User: What surface does this antibody Fv cover on its target, a DUF4248 domain-containing protein from Parabacteroides?

Target: MEETRNYTRVWAFYELALCYFPESTPKVASEKLRRWINESGNLKDKLLALDWKPGKKLLTPRQSTCIFDHLGEP

Starting Fv: VH: EVQLVESGGGLVQPGGSLRLSCAASGFTISGYAMSWVRQAPGKGLEWVSLIFKTGYALYADSVKGRFIISRDNSKNTLYLQMNSLRAEDTAVYYCARARLPRGMGVWGQGTTVTVSS VL: DIQLTQSPSFLSASVGDRVTITCRASQGIDNDLAWYQQKPGKAPKLLIYGASKLRSGVPSRFSGSGSGTEFKLTISSLQPEDFATYYCQQNYRLTPWTFGQGTRLEIK

Expert: It covers a helical face bearing Lys32, Arg35, Trp36 and Glu39, the flanking loops, and the target's tail from Asp69 to Pro74. All structures and binding changes here are computed predictions, not observations. Numbering is sequential along each chain; antibody residues are marked VH or VL, and unmarked residues are the target's. Each variant is compared with the reference, the best design so far.

User: VL Leu94 rests against Trp36 and hydrogen-bonds to Glu39 through its own backbone. Would VL leucine 94 to isoleucine disrupt binding?

Expert: No, predicted binding looks undisturbed, and the reference stays. Isoleucine loses the hydrogen bond but still meets Trp36, which may be enough here.

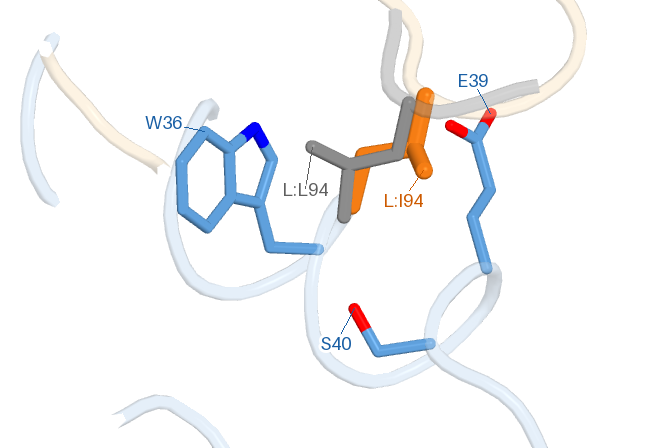
VL leucine 94 to isoleucine, with the old side chain gray, the new one orange, and target Trp36, Glu39 and Ser40 blue. Dashes in these pictures mark polar contacts in a single prediction; the description keeps to bonds found in a majority of the models.

User: Report the expected outcome of VH tyrosine 56 to glutamine, leucine 100 to valine and proline 101 to lysine. The tyrosine touches Gly41, the leucine Trp36 and Leu71, and the proline Tyr20, Trp36 and Pro74.

Expert: Binding is likely much impaired relative to the reference. Glutamine reaches Asn42 and His70, but valine loses Leu71 and lysine loses Pro74. Reduced nonpolar packing may be responsible, though no mutation is isolated.

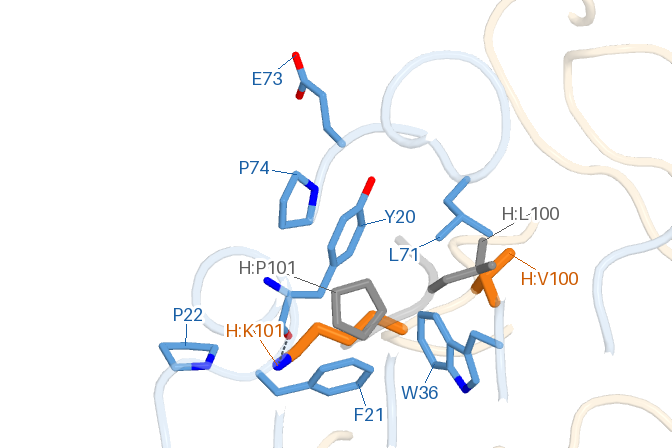
VH leucine 100 to valine and proline 101 to lysine, near Tyr20, Trp36, Leu71 and Pro74.

User: VH Thr54 hydrogen-bonds to His70, VL Asp30 engages Ser24 and Lys32, and VL Tyr92 holds Arg35. Are VH threonine 54 to tyrosine, VL aspartate 30 to glutamate and VL tyrosine 92 to glutamate expected to increase affinity?

Expert: No; a large decrease is expected. No reliable binding arrangement emerges, so contacts cannot explain the loss.

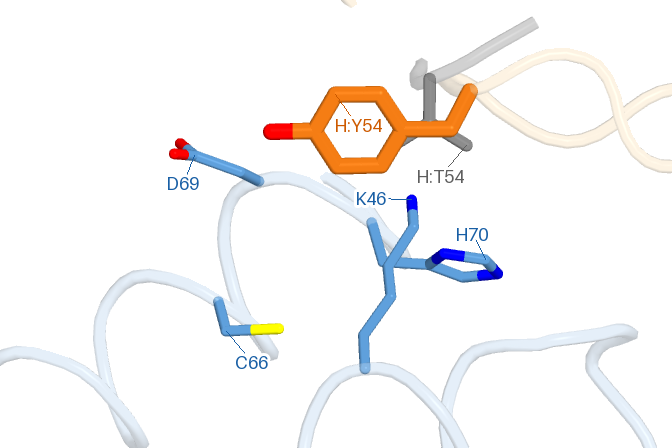
VH threonine 54 to tyrosine, near Lys46, Asp69 and His70.

User: VH Gly26 has no lasting target contact. If we change VH glycine 26 to alanine, do we lose affinity?

Expert: No, predicted affinity is kept. Alanine also stays clear of the target, which probably explains the tie, and it is not carried forward.

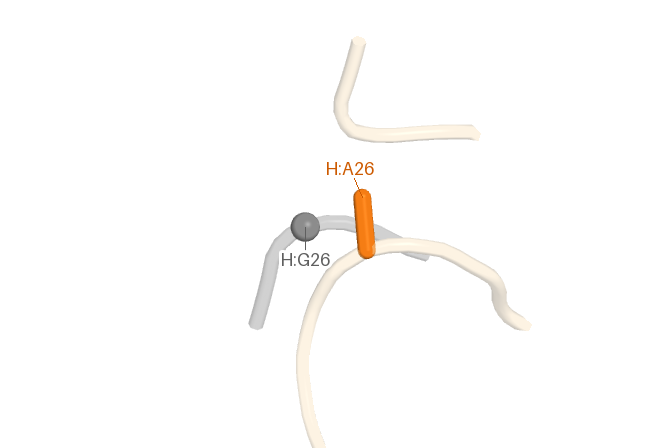
VH glycine 26 to alanine, with no target residue close enough to show.

User: Would VH tyrosine 56 to serine, removing the ring that lies against Gly41, disrupt binding?

Expert: No, it is predicted to enhance binding, and this variant becomes the reference. Serine hydrogen-bonds to the Asn42 backbone, suggesting that a short polar group suits this loop better than a ring. Elsewhere, VH Thr54 bonds to Lys46 and VL Leu94 reaches Ser40, while VL Asp32 loses its packing against Lys32.

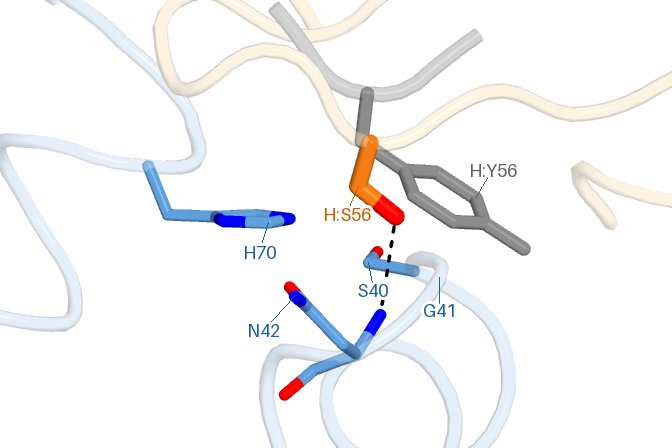
VH tyrosine 56 to serine, near Gly41 and Asn42.

User: Report the expected outcome of VH lysine 53 to threonine with VL lysine 53 to glycine. The VH lysine only grazes Asp69 and His70; the VL lysine forms a salt bridge with Glu23.

Expert: Binding is likely impaired relative to the reference. Threonine bonds to the backbone of Asp69 and His70, but glycine gives up Glu23, and VH Thr54 loses Lys46. The missing salt bridge is a plausible cause, though the mutations' effects cannot be separated.

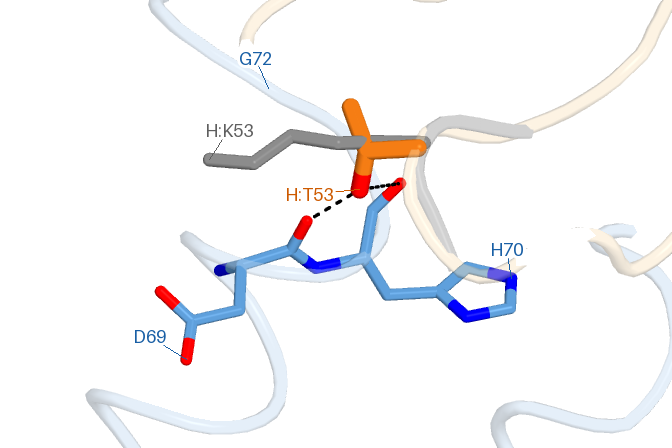
VH lysine 53 to threonine, near Asp69, His70 and Gly72.

User: VH Ala33 has no stable contact, and VH Lys53 has only those glancing ones. Are VH alanine 33 to asparagine and lysine 53 to arginine expected to increase affinity?

Expert: Yes, an increase is expected, and both join the reference. Asparagine hydrogen-bonds to the Leu71 backbone, while arginine bonds to the Asp69 backbone and lies along Asp69 and Gly72. Carbonyls at the end of a helix often lack partners, so these donors may suit the site. Either or both could supply the gain.

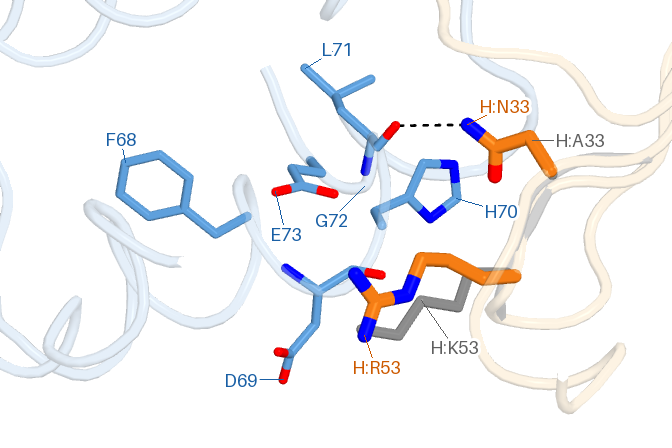
VH alanine 33 to asparagine and lysine 53 to arginine, near Asp69, Leu71 and Gly72.

User: If we change VH asparagine 33 to histidine and serine 56 to tyrosine, replacing the partners of the Leu71 and Asn42 backbones, do we lose affinity?

Expert: Yes, predicted affinity falls. Histidine keeps the Leu71 bond, but tyrosine only leans on Gly41 and Asn42, and VH Arg53 loses its packing. The missing Asn42 bond fits serine's earlier advantage, although histidine may contribute.

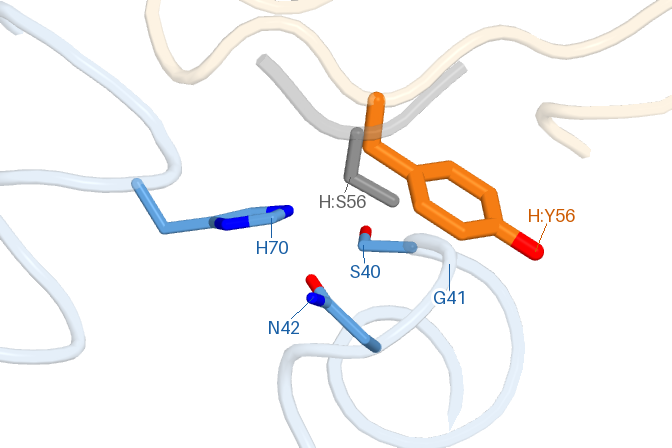
VH serine 56 to tyrosine, near Gly41 and Asn42.

User: Would VH serine 56 to leucine alone, again replacing the partner of Asn42, disrupt binding?

Expert: Yes, modelled binding is severely disrupted. Leucine touches Gly41 and His70, but its side chain cannot hydrogen-bond. Nonpolar bulk seems a poor substitute beside this backbone.

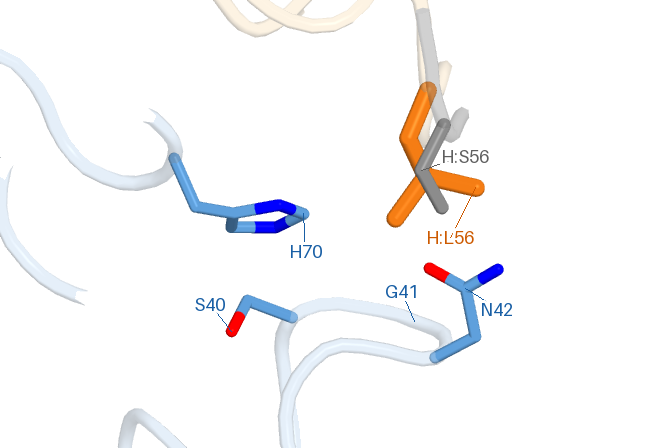
VH serine 56 to leucine, near Gly41, Asn42 and His70.

User: Report the expected outcome of VH serine 56 to asparagine with leucine 58 to isoleucine. The serine bonds to Asn42, and the leucine just brushes Glu39 and Gly41.

Expert: Binding is likely comparable to the reference, which stands. Asparagine keeps the Asn42 backbone bond and settles against Gly41 and Asn42, while isoleucine remains peripheral. This supports the idea that the hydrogen bond matters more than serine itself.

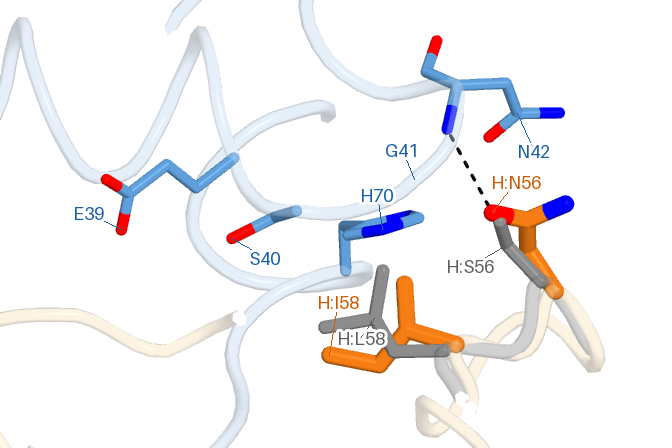
VH serine 56 to asparagine and leucine 58 to isoleucine, near Glu39, Gly41 and Asn42.

User: VH Arg99 lies against Glu73 and bonds to the Pro74 backbone. Is VH arginine 99 to asparagine expected to increase affinity?

Expert: No; no change is expected, and arginine stays. Asparagine bonds to the Glu73 backbone instead, suggesting that a neutral donor can serve here as well as a charged one.

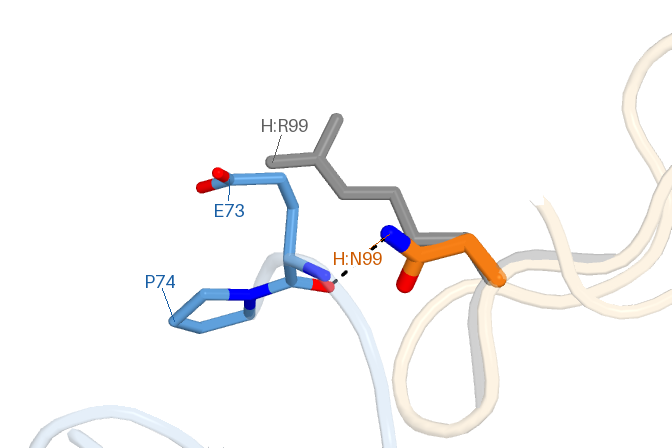
VH arginine 99 to asparagine, near Glu73 and Pro74.

User: VH Arg53 contacts Asp69 and Gly72, VH Leu100 covers Trp36 and Leu71, and VL Arg93 pairs with Glu39 beside the like-charged Arg35. With VH arginine 53 to leucine, VH leucine 100 to glutamine and VL arginine 93 to tyrosine, do we lose affinity?

Expert: Yes, computed affinity falls sharply. Each replacement retains some packing, but the Asp69 hydrogen bond, the Glu39 salt bridge and the contact from VH position 100 to Leu71 disappear. Together these losses probably outweigh any relief of repulsion near Arg35.

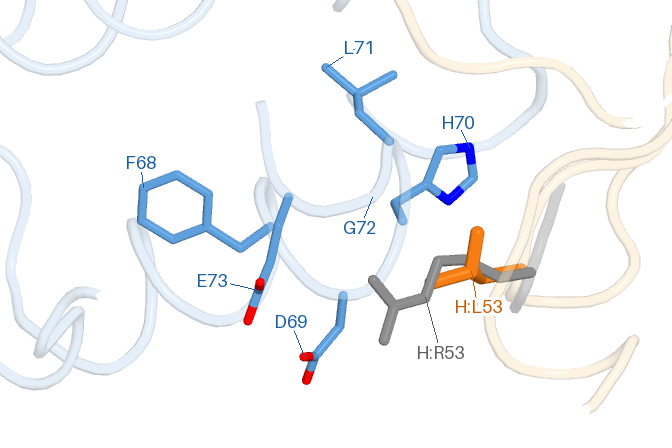
VH arginine 53 to leucine, near Asp69 and Gly72.

User: VH Phe52 sits against Ser40 and His70, VH Arg53 bonds to Asp69, and VH Arg102 skims Pro74. Would VH phenylalanine 52 to leucine, arginine 53 to glutamate and arginine 102 to tyrosine disrupt binding?

Expert: Yes, severe disruption is predicted. The complex is too uncertain to assign contacts. Glutamate might be repelled by Asp69 and nearby carbonyls, but that is only a chemical inference.

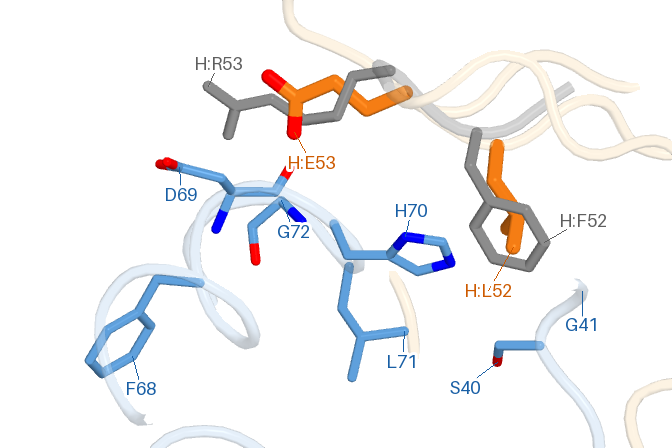
VH phenylalanine 52 to leucine and arginine 53 to glutamate, near Ser40, Asp69 and His70.

User: Report the expected outcome of VH asparagine 33 to serine, which shortens the side chain bonded to the Leu71 backbone.

Expert: Binding is likely comparable, so the reference keeps asparagine. Serine scarcely reaches His70 and Leu71, and contacts shift elsewhere: VH Thr54 regains Lys46, while VH Leu100 loses Leu71 and VH Pro101 trades Pro74 for Phe21. The asparagine's bond appears dispensable, or its loss is compensated.

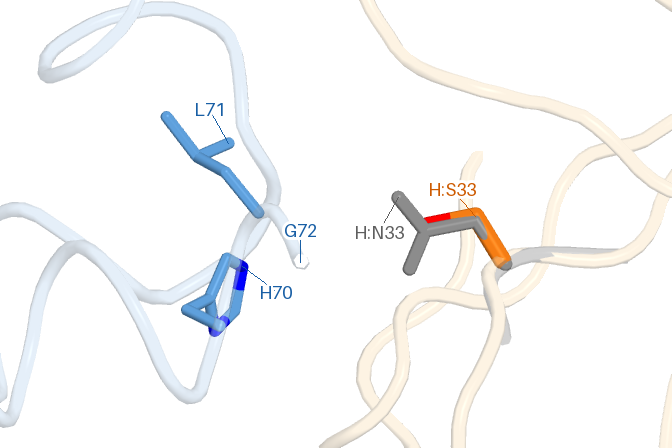
VH asparagine 33 to serine, near His70, Leu71 and Gly72.

User: Are VH alanine 98 to valine, VH arginine 99 to histidine and VL tryptophan 97 to leucine expected to increase affinity? Of the old residues, only the arginine consistently touches the target, at Glu73 and Pro74.

Expert: Yes, an increase is expected, and all three enter the reference. Histidine bonds to the backbone of both Glu73 and Pro74, while valine and leucine stay off the target. The VL Asn91 backbone gains a bond to Trp36 and VL Tyr92 reaches Lys32, though VH Pro101 loses Tyr20. The gain could come from histidine, from indirect reshaping of the loops, or both.

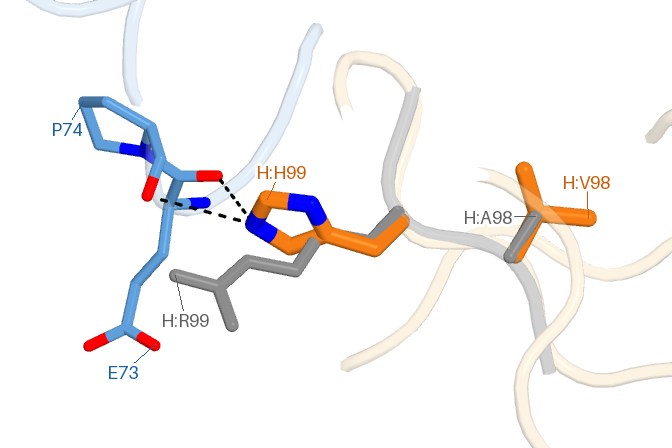
VH alanine 98 to valine and arginine 99 to histidine, near Glu73 and Pro74.

User: If we change VH phenylalanine 52 to arginine, replacing the ring against Ser40 and His70, do we lose affinity?

Expert: Yes, predicted affinity drops steeply. There is no dependable bound structure to inspect, but this site may need aromatic packing or tolerate charge poorly.

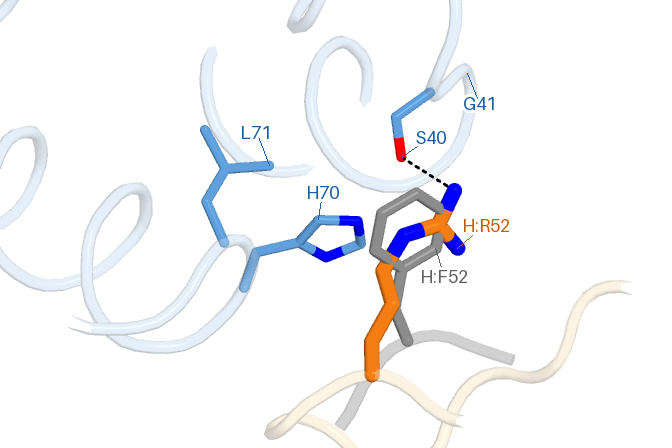
VH phenylalanine 52 to arginine, near Ser40, His70 and Leu71.

User: VL Arg93 touches Arg35 and pairs with Glu39, while VL Leu94 contacts Trp36 and Glu39. Would VL arginine 93 to phenylalanine with leucine 94 to arginine disrupt binding?

Expert: Yes, binding is predicted to weaken. Phenylalanine still meets Arg35, and the new arginine keeps the leucine's contacts and adds packing against Glu39. However, the salt bridge is gone, as is the VL Asn91 bond to Trp36. Moving the charge along by one position apparently does not preserve its role.

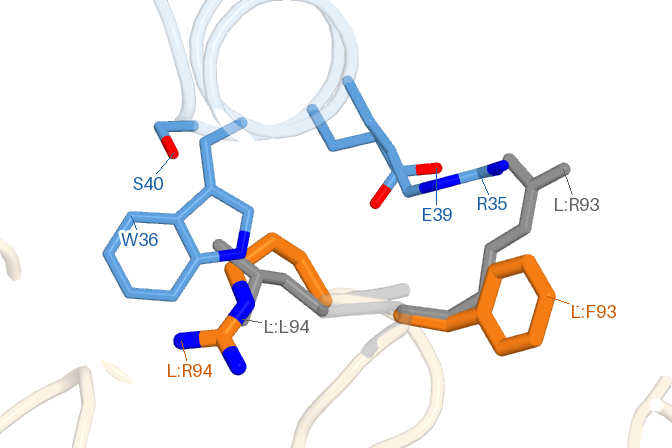
VL arginine 93 to phenylalanine and leucine 94 to arginine, near Arg35, Trp36 and Glu39.

User: Report the expected outcome of VH threonine 54 to valine with serine 56 to glycine. The old residues hydrogen-bond to His70 and Asn42, respectively.

Expert: Binding is likely impaired relative to the reference. Valine rests against Asp69 and His70 without bonding, and glycine has no persistent contact. Removing the hydroxyls is the probable cause, though each one's share is unknown.

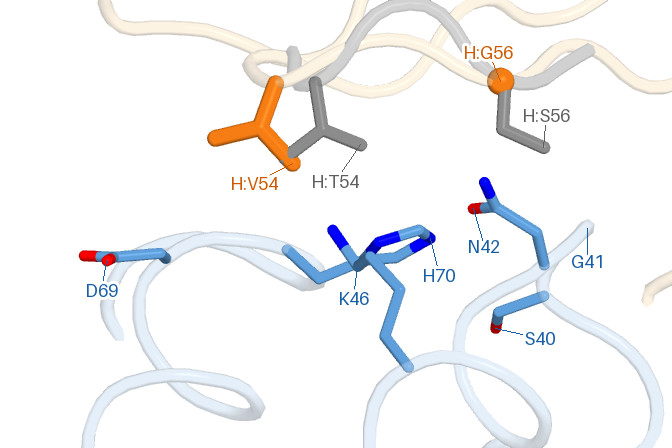
VH threonine 54 to valine and serine 56 to glycine, near Asn42, Asp69 and His70.

User: Which design is best overall?

Expert: The current reference, which is predicted to bind far better than the starting Fv. It carries VH alanine 33 to asparagine, lysine 53 to arginine, tyrosine 56 to serine, alanine 98 to valine and arginine 99 to histidine, plus VL tryptophan 97 to leucine.

Final Fv: VH: EVQLVESGGGLVQPGGSLRLSCAASGFTISGYNMSWVRQAPGKGLEWVSLIFRTGSALYADSVKGRFIISRDNSKNTLYLQMNSLRAEDTAVYYCARVHLPRGMGVWGQGTTVTVSS VL: DIQLTQSPSFLSASVGDRVTITCRASQGIDNDLAWYQQKPGKAPKLLIYGASKLRSGVPSRFSGSGSGTEFKLTISSLQPEDFATYYCQQNYRLTPLTFGQGTRLEIK

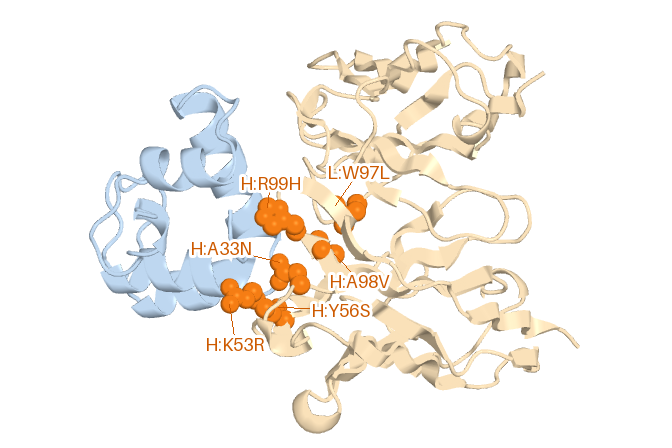
The whole final complex, with the target pale blue, the binder pale orange, and side chains that differ from the start as orange spheres.

User: What does this target want from a binder?

Expert: The predictions favor hydrogen bonds to its exposed backbone, arranged around a nonpolar patch. The clearest case is a short polar side chain at VH position 56, serine or asparagine, facing Asn42. VH Arg53 and VH His99 extend that theme at Phe68, Asp69, Glu73 and Pro74, though neither is tested alone. VH Thr54 bonds to His70, and VH position 33 accepts asparagine or serine.

For packing, the favored design keeps VH Phe52 against Ser40 and His70, with nonpolar VH Leu100, VH Pro101 and VL Leu94 around Trp36. It also keeps VL Tyr92 on Arg35 and matches charges: VL Asp30 and VL Asp32 with Lys32, VL Lys53 with Glu23, and VL Arg93 with Glu39.

The predictions argue most directly against leucine or tyrosine at VH position 56 and arginine at VH position 52. Combined mutations also caution against removing the VL salt bridges to Glu23 and Glu39, or putting polar side chains at VH positions 100 and 101.